# Tuning an antibody Fv against a bacterial Imm33-like protein

The starting design is an antibody Fv that sits against a bacterial Imm33-like domain-containing protein, with VH mostly on the target's strands and VL on a helix.

Target: MNDMVSERQQRICDKFDLPAQAPEPMVALAIGSLAQSPIYGTRVALPENGTISWFIHCGEHDDALDFYQPLHAEHLHEMLPQVLDYLALPSGAKFILDREGYEDVWLEV

Starting design: VH: QITLKESGPTLVKPTQTLTLTCTVSGFSLTKHAVHWIRQPPGKALEWLGVIHILDRKVYNAAFMSRLTITKDNSKNQVVLTMNNMDPVDTATYYCARIKGKSRGFDYWGQGTLVTVSS VL: DIQMTQSPSSLSASVGDRVTITCKASQDVDTDLAWYQQKPGKAPKLLIYDASTRRTGVPDRFSGSGYGTDFTFTISSLQPEDIATYFCQQDWKPPITFGQGTKLEIK

Computed backbone of the complex, before any changes:
């Protein structure tokens, strides 16, 4: 078993015919948005010196410089567990989820 | 109470374009995807495609060259357009909704039979 | 495409009998498998989703089981109103696909 990609994460990647890419330990999360719906995620290409590829927010997006906060991904288990299984989707992936089972996943080029 | 209802012509000539409208009530097209499914008489159901909340579409490859699904969120309408109809496209056409992943289609329209003949 | 193959294609049974229908997927579909009842001239009616979960309001004589590629639908004690065609359906990968159906008759 790959310690950096869980079985649940691998199954989501298999479901969408996408290669699994281990997540970084950190994500960018709009913590102030967590009461809203739906849940949006985008995985960007990791910059050469970057440590965060996932950008996750709920509801309306805001262009403020402090909209996203860096967060250890392990905290998502408590804060936003709905996204955990999707974190091994490769760069260019996007998802829309909600807390009632809505799921839309695709690769944006 | 969630409802879906298909409307449109019931008779189409070969080579013509079919346009069907699914009118929904009791839920928002900004929050739920709507699917189109057809059933030829006496045969298995065939999934045609889906339109998601941000208008992203997924079509069955067998139909995608002739199939367009669009929607108008403010009118609660999802529209199926299928070009170049052939007698083999004779079927009952349904619109349907899945509540969430692994949940199956829990809400269906009553269906409309579309006959394609000369 | 994931092909769904049902067995048997038709079935005749008596009231009170246990009825079993199987569905085989050509690829692993996890638990993303649903069962429907369809009566003539009507839309399909969802009975079982997520392989084994009964929809609210569905009688407990209907059940489902399975994981991956092999799934079973059971009516524990057949009732006269259960005459219909039954379908399985996968929602693991598009295109969403359905079994060809099992026509159930009461003799």
């Amino acid at each position: 078993m790959n310690d950096m990609v869980s079985e649940r994460q691998q199954r989501i990647c298999d479901k969408f015919d996408l290669p699994a890419q281990a997540p970084e330990p950190m994500v960018a999360l709009a913590i102030g948005s967590l009461a809203q719906s739906p849940i949006y995620g985008t995985r960007v290409a990791l910059p050469e010196n970057g440590t965060i590829s996932w950008f996750i927010h709920c509801g309306e997006h805001d262009d403020a410089l402090d909209f996203y906060q860096p967060l250890h991904a392990e905290h998502l288990h408590e804060m936003l567990p709905q996204v955990l299984d999707y974190l091994a989707l490769p760069s260019g992936a996007k998802f829309i989820l909600d807390r009632e089972g809505y799921e839309d996943v695709w690769l944006e080029v | 109470q969630i409802t879906l209802k298909e409307s449109g012509p019931t008779l189409v000539k070969p080579t013509q374009t079919l346009t069907l409208t699914c009118t929904v009530s009791g839920f928002s097209l900004t929050k739920h995807a709507v699917h189109w499914i057809r059933q030829p008489p006496g045969k298995a159901l065939e999934w045609l495609g889906v339109i998601h909340i941000l208008d992203r579409k997924v079509y069955n490859a067998a139909f995608m060259s002739r199939l367009t699904i669009t929607k108008d969120n403010s009118k609660n309408q999802v529209v199926l357009t299928m070009n170049n109809m052939d007698p083999v496209d004779t079927a009952t056409y349904y619109c349907a909704r899945i509540k969430g992943k692994s949940r199956g289609f829990d809400y269906w329209g009553q269906g409309t039979l579309v006959t394609v003949s000369s | 495409d994931i092909q769904m193959t049902q067995s048997p294609s038709s079935l005749s049974a008596s009231v009170g009998d246990r009825v079993t229908i199987t569905c085989k997927a050509s690829q692993d579909v996890d638990t993303d498998l649903a069962w429907y009842q369809q009566k003539p001239g009507k839309a399909p009616k969802l009975l079982i989703y997520d392989a084994s979960t009964r929809r609210t309001g569905v009688p407990d004589r209907f059940s489902g089981s399975g994981y991956g590629t092999d799934f079973t639908f059971t009516i524990s004690s057949l009732q006269p109103e259960d005459i219909a065609t039954y379908f399985c359906q996968q929602d693991w990968k598009p295109p969403i696909t359905f079994g060809q159906g099992t026509k159930l008759e009461i003799k």

All structures and binding effects here are computed rather than measured, so they may be mistaken. Numbering is sequential along each chain, not by an antibody scheme.

In CDR-H2, VH His52 and Ile53 hydrogen-bond to target Tyr102, VH Leu54 rests on target Ile96, and VH Arg56 forms a salt bridge with target Asp104. From CDR-H3, VH Lys101 reaches target Tyr86, Gly101 and Glu103. In CDR-L1, VL Asp28 and Asp30 pair with target Arg11, and VL Asp32 with target Lys15. In CDR-L3, VL Trp92 lies against that same lysine, while VL Lys93 pairs with target Asp17.

## Step 1: VL Trp92Asp

VL Trp92Asp is predicted to diminish binding. The tryptophan packs against target Lys15, whereas the aspartate only grazes target Arg11 and Lys15. An acid looks attractive near basic residues, but a lysine also has a long hydrocarbon stem, which a broad ring probably covers better. The starting design remains the template for the next mutation.

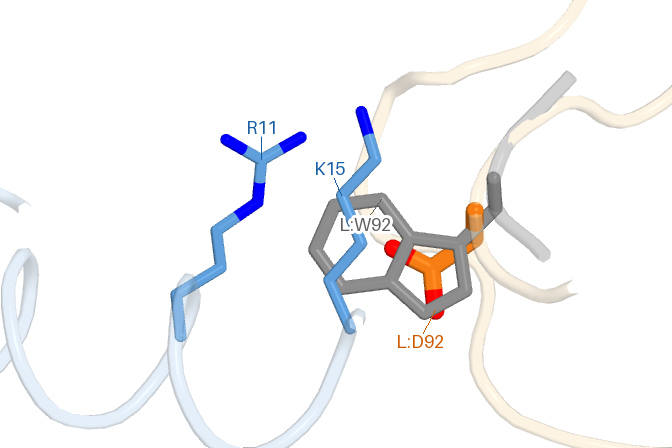
VL Trp92Asp beside target Arg11 and Lys15, with the old side chain gray, the new one orange and target residues blue. In every panel, a dashed line is a polar contact in that particular model; the text goes by what most predictions agree on, which may be fewer bonds.

## Step 2: VH Ala33Glu

With VH Ala33Glu, in CDR-H1, the design ranks worse and is set aside. Alanine hardly reaches target Tyr102, while glutamate packs and hydrogen-bonds with it. However, VH Lys101 loses its hydrogen bond to target Tyr86 and its salt bridge to target Glu103, and ends up near the like-charged target Lys15. VL Lys93 also loses its bond to the backbone of target Asp14. These losses seem to outweigh the local gain.

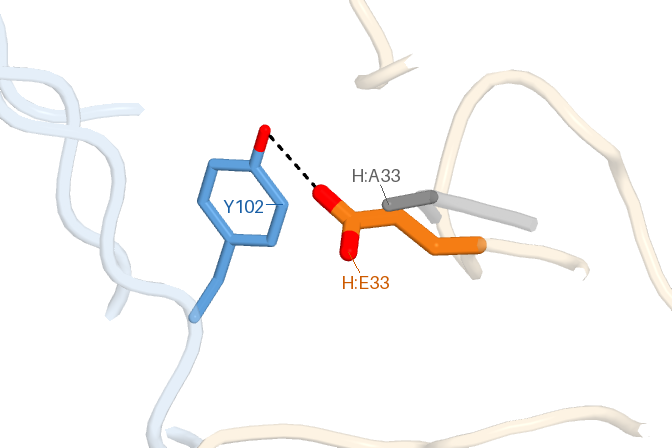
VH Ala33Glu next to target Tyr102.

## Step 3: VH Leu54Ile

The predicted effect of VH Leu54Ile is positive. Leucine contacts target Ile96, and isoleucine keeps that contact while adding target Trp106. The two side chains are the same size but branch differently, so the gain likely comes from a closer fit to this hydrophobic patch on the strands. This variant becomes the template.

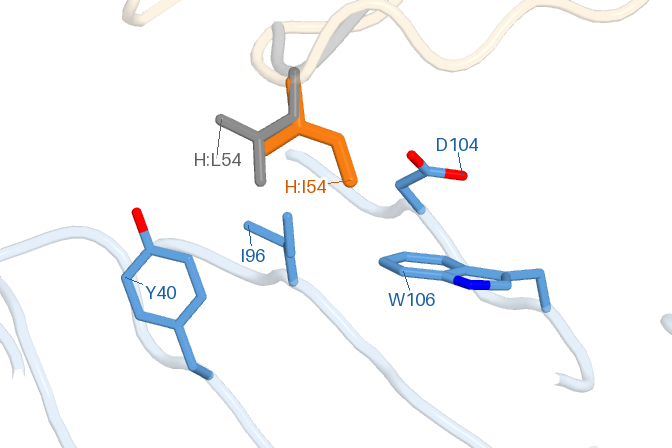
VH Leu54Ile among target Tyr40, Ile96, Asp104 and Trp106.

## Step 4: VH Arg103Tyr

VH Arg103Tyr ranks about level with the template and is not kept. Both side chains merely brush target Glu100, which suggests that this CDR-H3 position contributes little as either a cation or an aromatic.

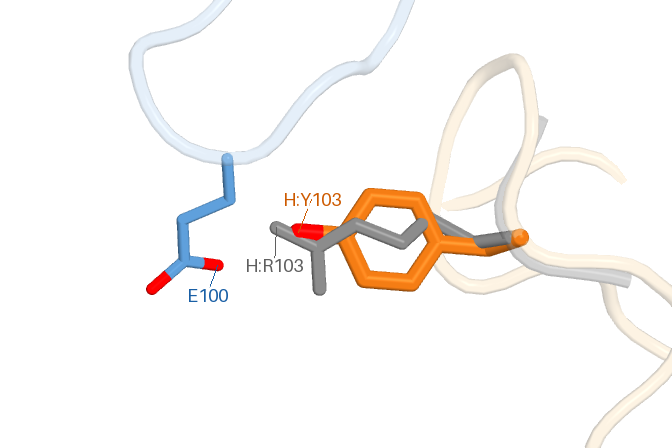
VH Arg103Tyr near target Glu100.

## Step 5: VL Asp91Glu

VL Asp91Glu is predicted to boost binding and is carried forward. The aspartate in CDR-L3 makes marginal contact with target Lys15, and the longer glutamate has no consistent target contact at all. The contacts do not explain the improvement.

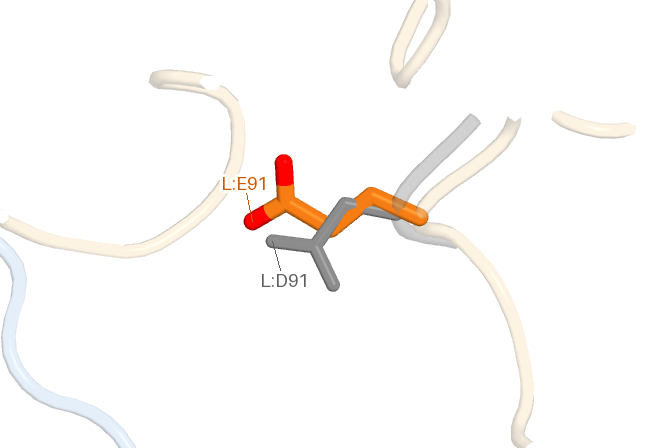
VL Asp91Glu, with no target residue close enough to draw.

## Step 6: VL Pro94Ser

The VL Pro94Ser variant scores above the template and replaces it. Neither residue holds a lasting contact with the target. Removing proline's backbone constraint might let CDR-L3 settle more comfortably, but that is conjecture.

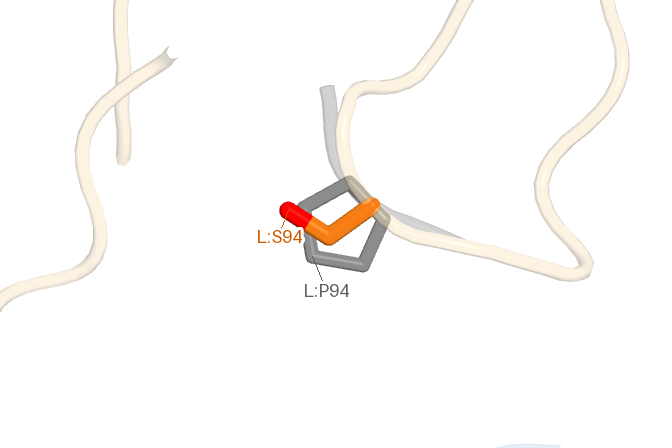
VL Pro94Ser, shown without target residues because none lies nearby.

## Step 7: VH Arg56Ser

VH Arg56Ser is expected to give a much weaker binder, so the template stands. Arginine pairs with target Asp104 and lies against target Trp106. Serine does neither, touching target Tyr102 instead, and the Fv shifts on the target. VH His52 and Ile53 lose their hydrogen bonds to target Tyr102, while VH His32 picks one up to target Glu100. The arginine appears to help hold CDR-H2 in place.

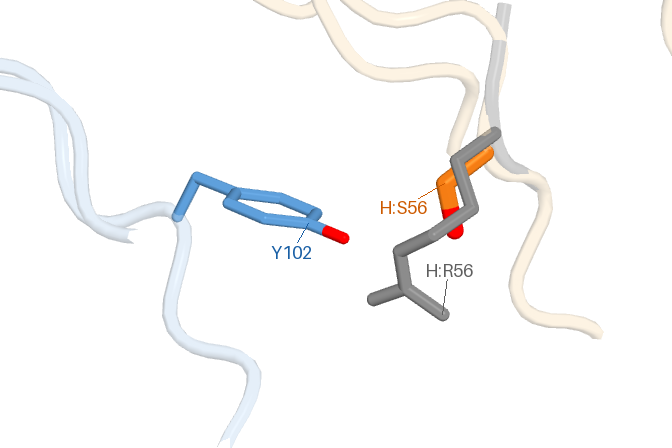
VH Arg56Ser by target Tyr102, with the old binder superimposed on the new pose.

## Step 8: VH Lys101Leu

For VH Lys101Leu the predicted effect is negative, and the lysine stays. Leucine preserves the backbone hydrogen bond with target Gly101 and the packing against target Gly101 and Glu103. Having no amino group at its tip, it gives up the hydrogen bond to target Tyr86 and the salt bridge to target Glu103. Those polar contacts seem to add something that packing cannot supply.

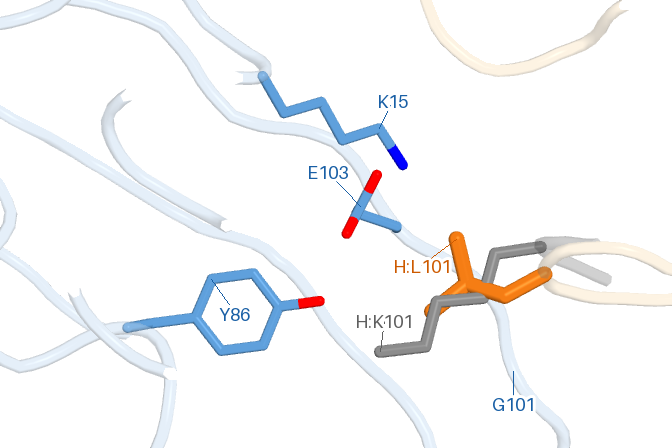
VH Lys101Leu with target Lys15, Tyr86, Gly101 and Glu103.

## Step 9: VH His32Val and VL Asp32Tyr

Together, VH His32Val and VL Asp32Tyr rank better, and both enter the template. VH position 32 has no stable target contact before or after. VL Asp32, salt-bridged to target Lys15 at the start, only skims it by this stage, as does the tyrosine. The contacts offer no clear reason for the gain, and neither mutation can be credited alone.

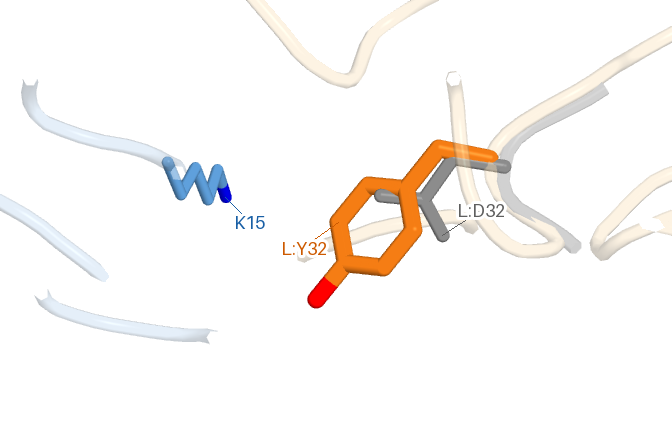
VL Asp32Tyr alongside target Lys15.

## Step 10: VH Gly100Lys and VL Asp28Glu

Combining VH Gly100Lys with VL Asp28Glu leaves predicted binding about the same, and neither is adopted. The new lysine packs against target Glu100 and Gly101, which glycine scarcely reaches, and the longer VL acid keeps the salt bridge to target Arg11. Elsewhere, VL Lys93 gains packing with target Lys15 while VH Lys101 loses it with target Gly101, so the changes may cancel.

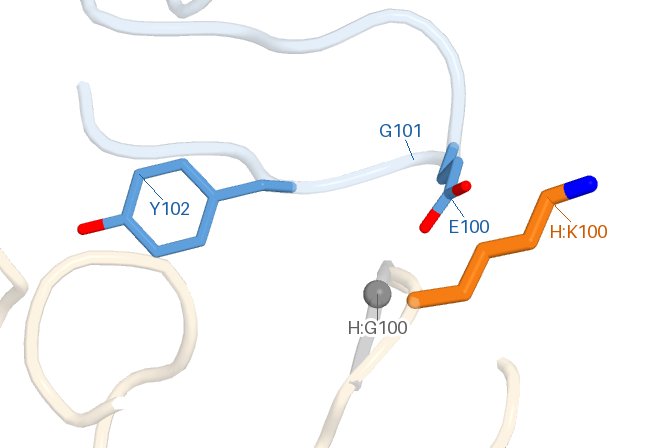
VH Gly100Lys beside target Glu100, Gly101 and Tyr102.

## Step 11: VH Lys31Arg

The predicted effect of VH Lys31Arg is neutral, leaving the template unchanged. Lysine grazes target Tyr102, and arginine grazes both it and target Ser37. VL Lys93 again gains packing with target Lys15, to no evident benefit. This looks like a conservative swap at the rim of the interface.

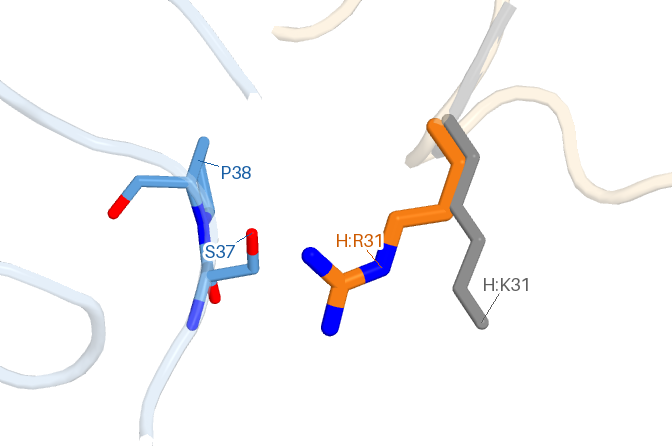
VH Lys31Arg near target Ser37 and Pro38.

## Step 12: VH Ile54Trp

VH Ile54Trp scores below the template and is dropped. Tryptophan retains target Ile96 and adds packing and a hydrogen bond with target Tyr40, but loses target Trp106. Leucine also lacks that contact, which suggests that spanning target Ile96 and Trp106 matters more than added bulk.

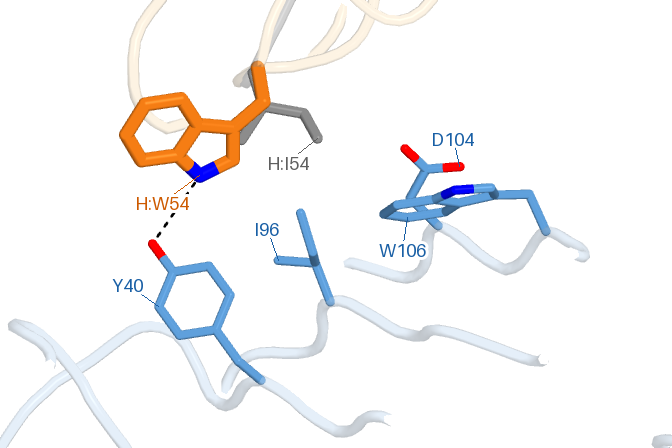
VH Ile54Trp among target Tyr40, Ile96, Asp104 and Trp106.

## Step 13: VH Arg56Ile

VH Arg56Ile is predicted to diminish binding sharply, and the arginine is retained. Isoleucine still lies against target Trp106 but cannot form the salt bridge to target Asp104. VH His52 gains a hydrogen bond to that aspartate, and VL Lys93 trades its backbone bond to target Lys15 for packing. Taken with the serine result, this points to the charge pair as the arginine's key contribution.

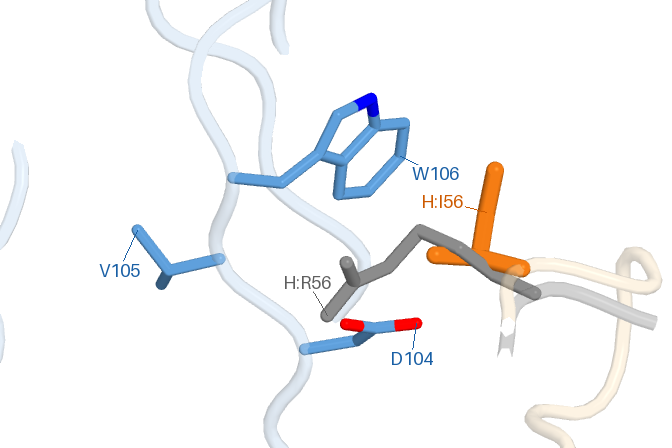
VH Arg56Ile facing target Asp104, Val105 and Trp106.

## Step 14: VH Ile54Met and VL Lys93Glu

The variant with VH Ile54Met and VL Lys93Glu is expected to be a weaker binder and is not taken forward. Methionine keeps target Ile96 but loses target Trp106. VL Lys93 hydrogen-bonds to the backbone of target Asp14 and Lys15 and pairs with target Asp17, whereas glutamate, poorly suited to those acidic neighbors, only brushes target Lys15. Either mutation, or both, could be responsible.

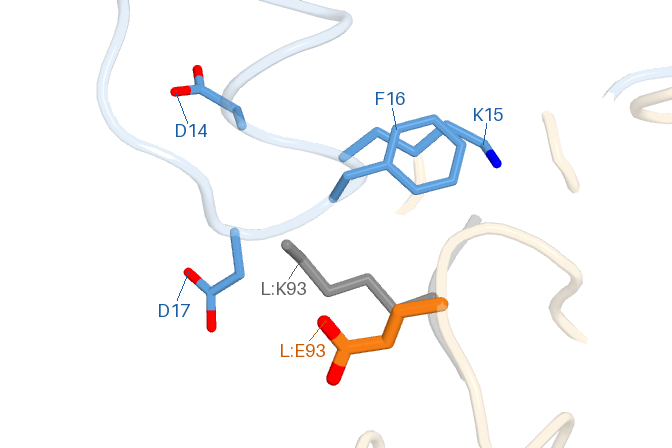
VL Lys93Glu with target Asp14, Lys15, Phe16 and Asp17.

## Step 15: VH Gly100Asp

VH Gly100Asp scores about even with the template, so glycine stays. Aspartate turns glycine's faint contact with target Glu100 and Gly101 into packing, but brings a negative charge close to target Asp98. VH Lys101 also loses its bond to target Tyr86 and its packing with target Gly101. Gains and costs plausibly balance.

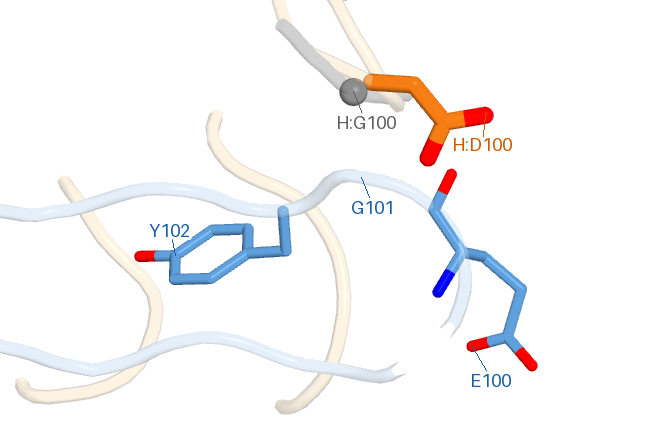
VH Gly100Asp beside target Glu100, Gly101 and Tyr102.

## The final design and what this target wants

The best design is the template from step 9, which ranks far better than the start and has a confidently predicted interface. It carries VH His32Val and Leu54Ile, plus VL Asp32Tyr, Asp91Glu and Pro94Ser.

Final design: VH: QITLKESGPTLVKPTQTLTLTCTVSGFSLTKVAVHWIRQPPGKALEWLGVIHIIDRKVYNAAFMSRLTITKDNSKNQVVLTMNNMDPVDTATYYCARIKGKSRGFDYWGQGTLVTVSS VL: DIQMTQSPSSLSASVGDRVTITCKASQDVDTYLAWYQQKPGKAPKLLIYDASTRRTGVPDRFSGSGYGTDFTFTISSLQPEDIATYFCQQEWKSPITFGQGTKLEIK

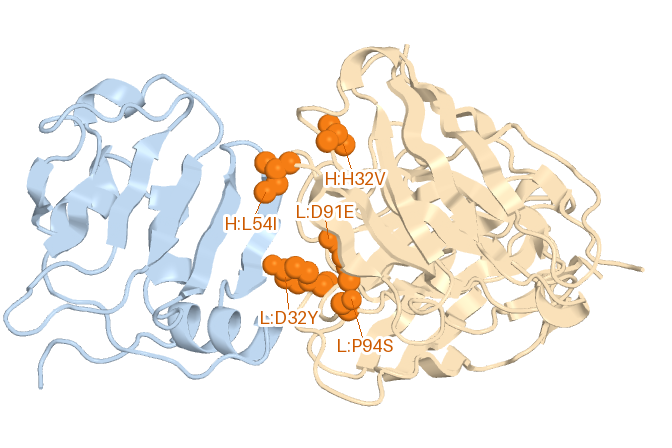
The final complex, with the target pale blue, the binder pale orange and side chains that differ from the start as orange spheres.

On the strands, the predictions favor arginine at VH 56 to pair with target Asp104, isoleucine at VH 54 to span target Ile96 and Trp106, and lysine at VH 101 to reach target Glu103 and nearby Tyr86. In the final model, VH His52 and Ile53 also hydrogen-bond to target Tyr102, and VH Lys99 pairs with target Glu100.

Around the helix, the favored design has acids at VL 28 and 30 for target Arg11, a large aromatic at VL 92 against target Arg11 and Lys15, and lysine at VL 93 for target Asp17, although that lysine is never varied alone.

The predictions argue most strongly against removing the charge at VH 56. They also disfavor leucine at VH 101, aspartate at VL 92, tryptophan at VH 54 and glutamate at VH 33. The last two each add a hydrogen bond yet rank worse, so judge a new contact alongside whatever it displaces.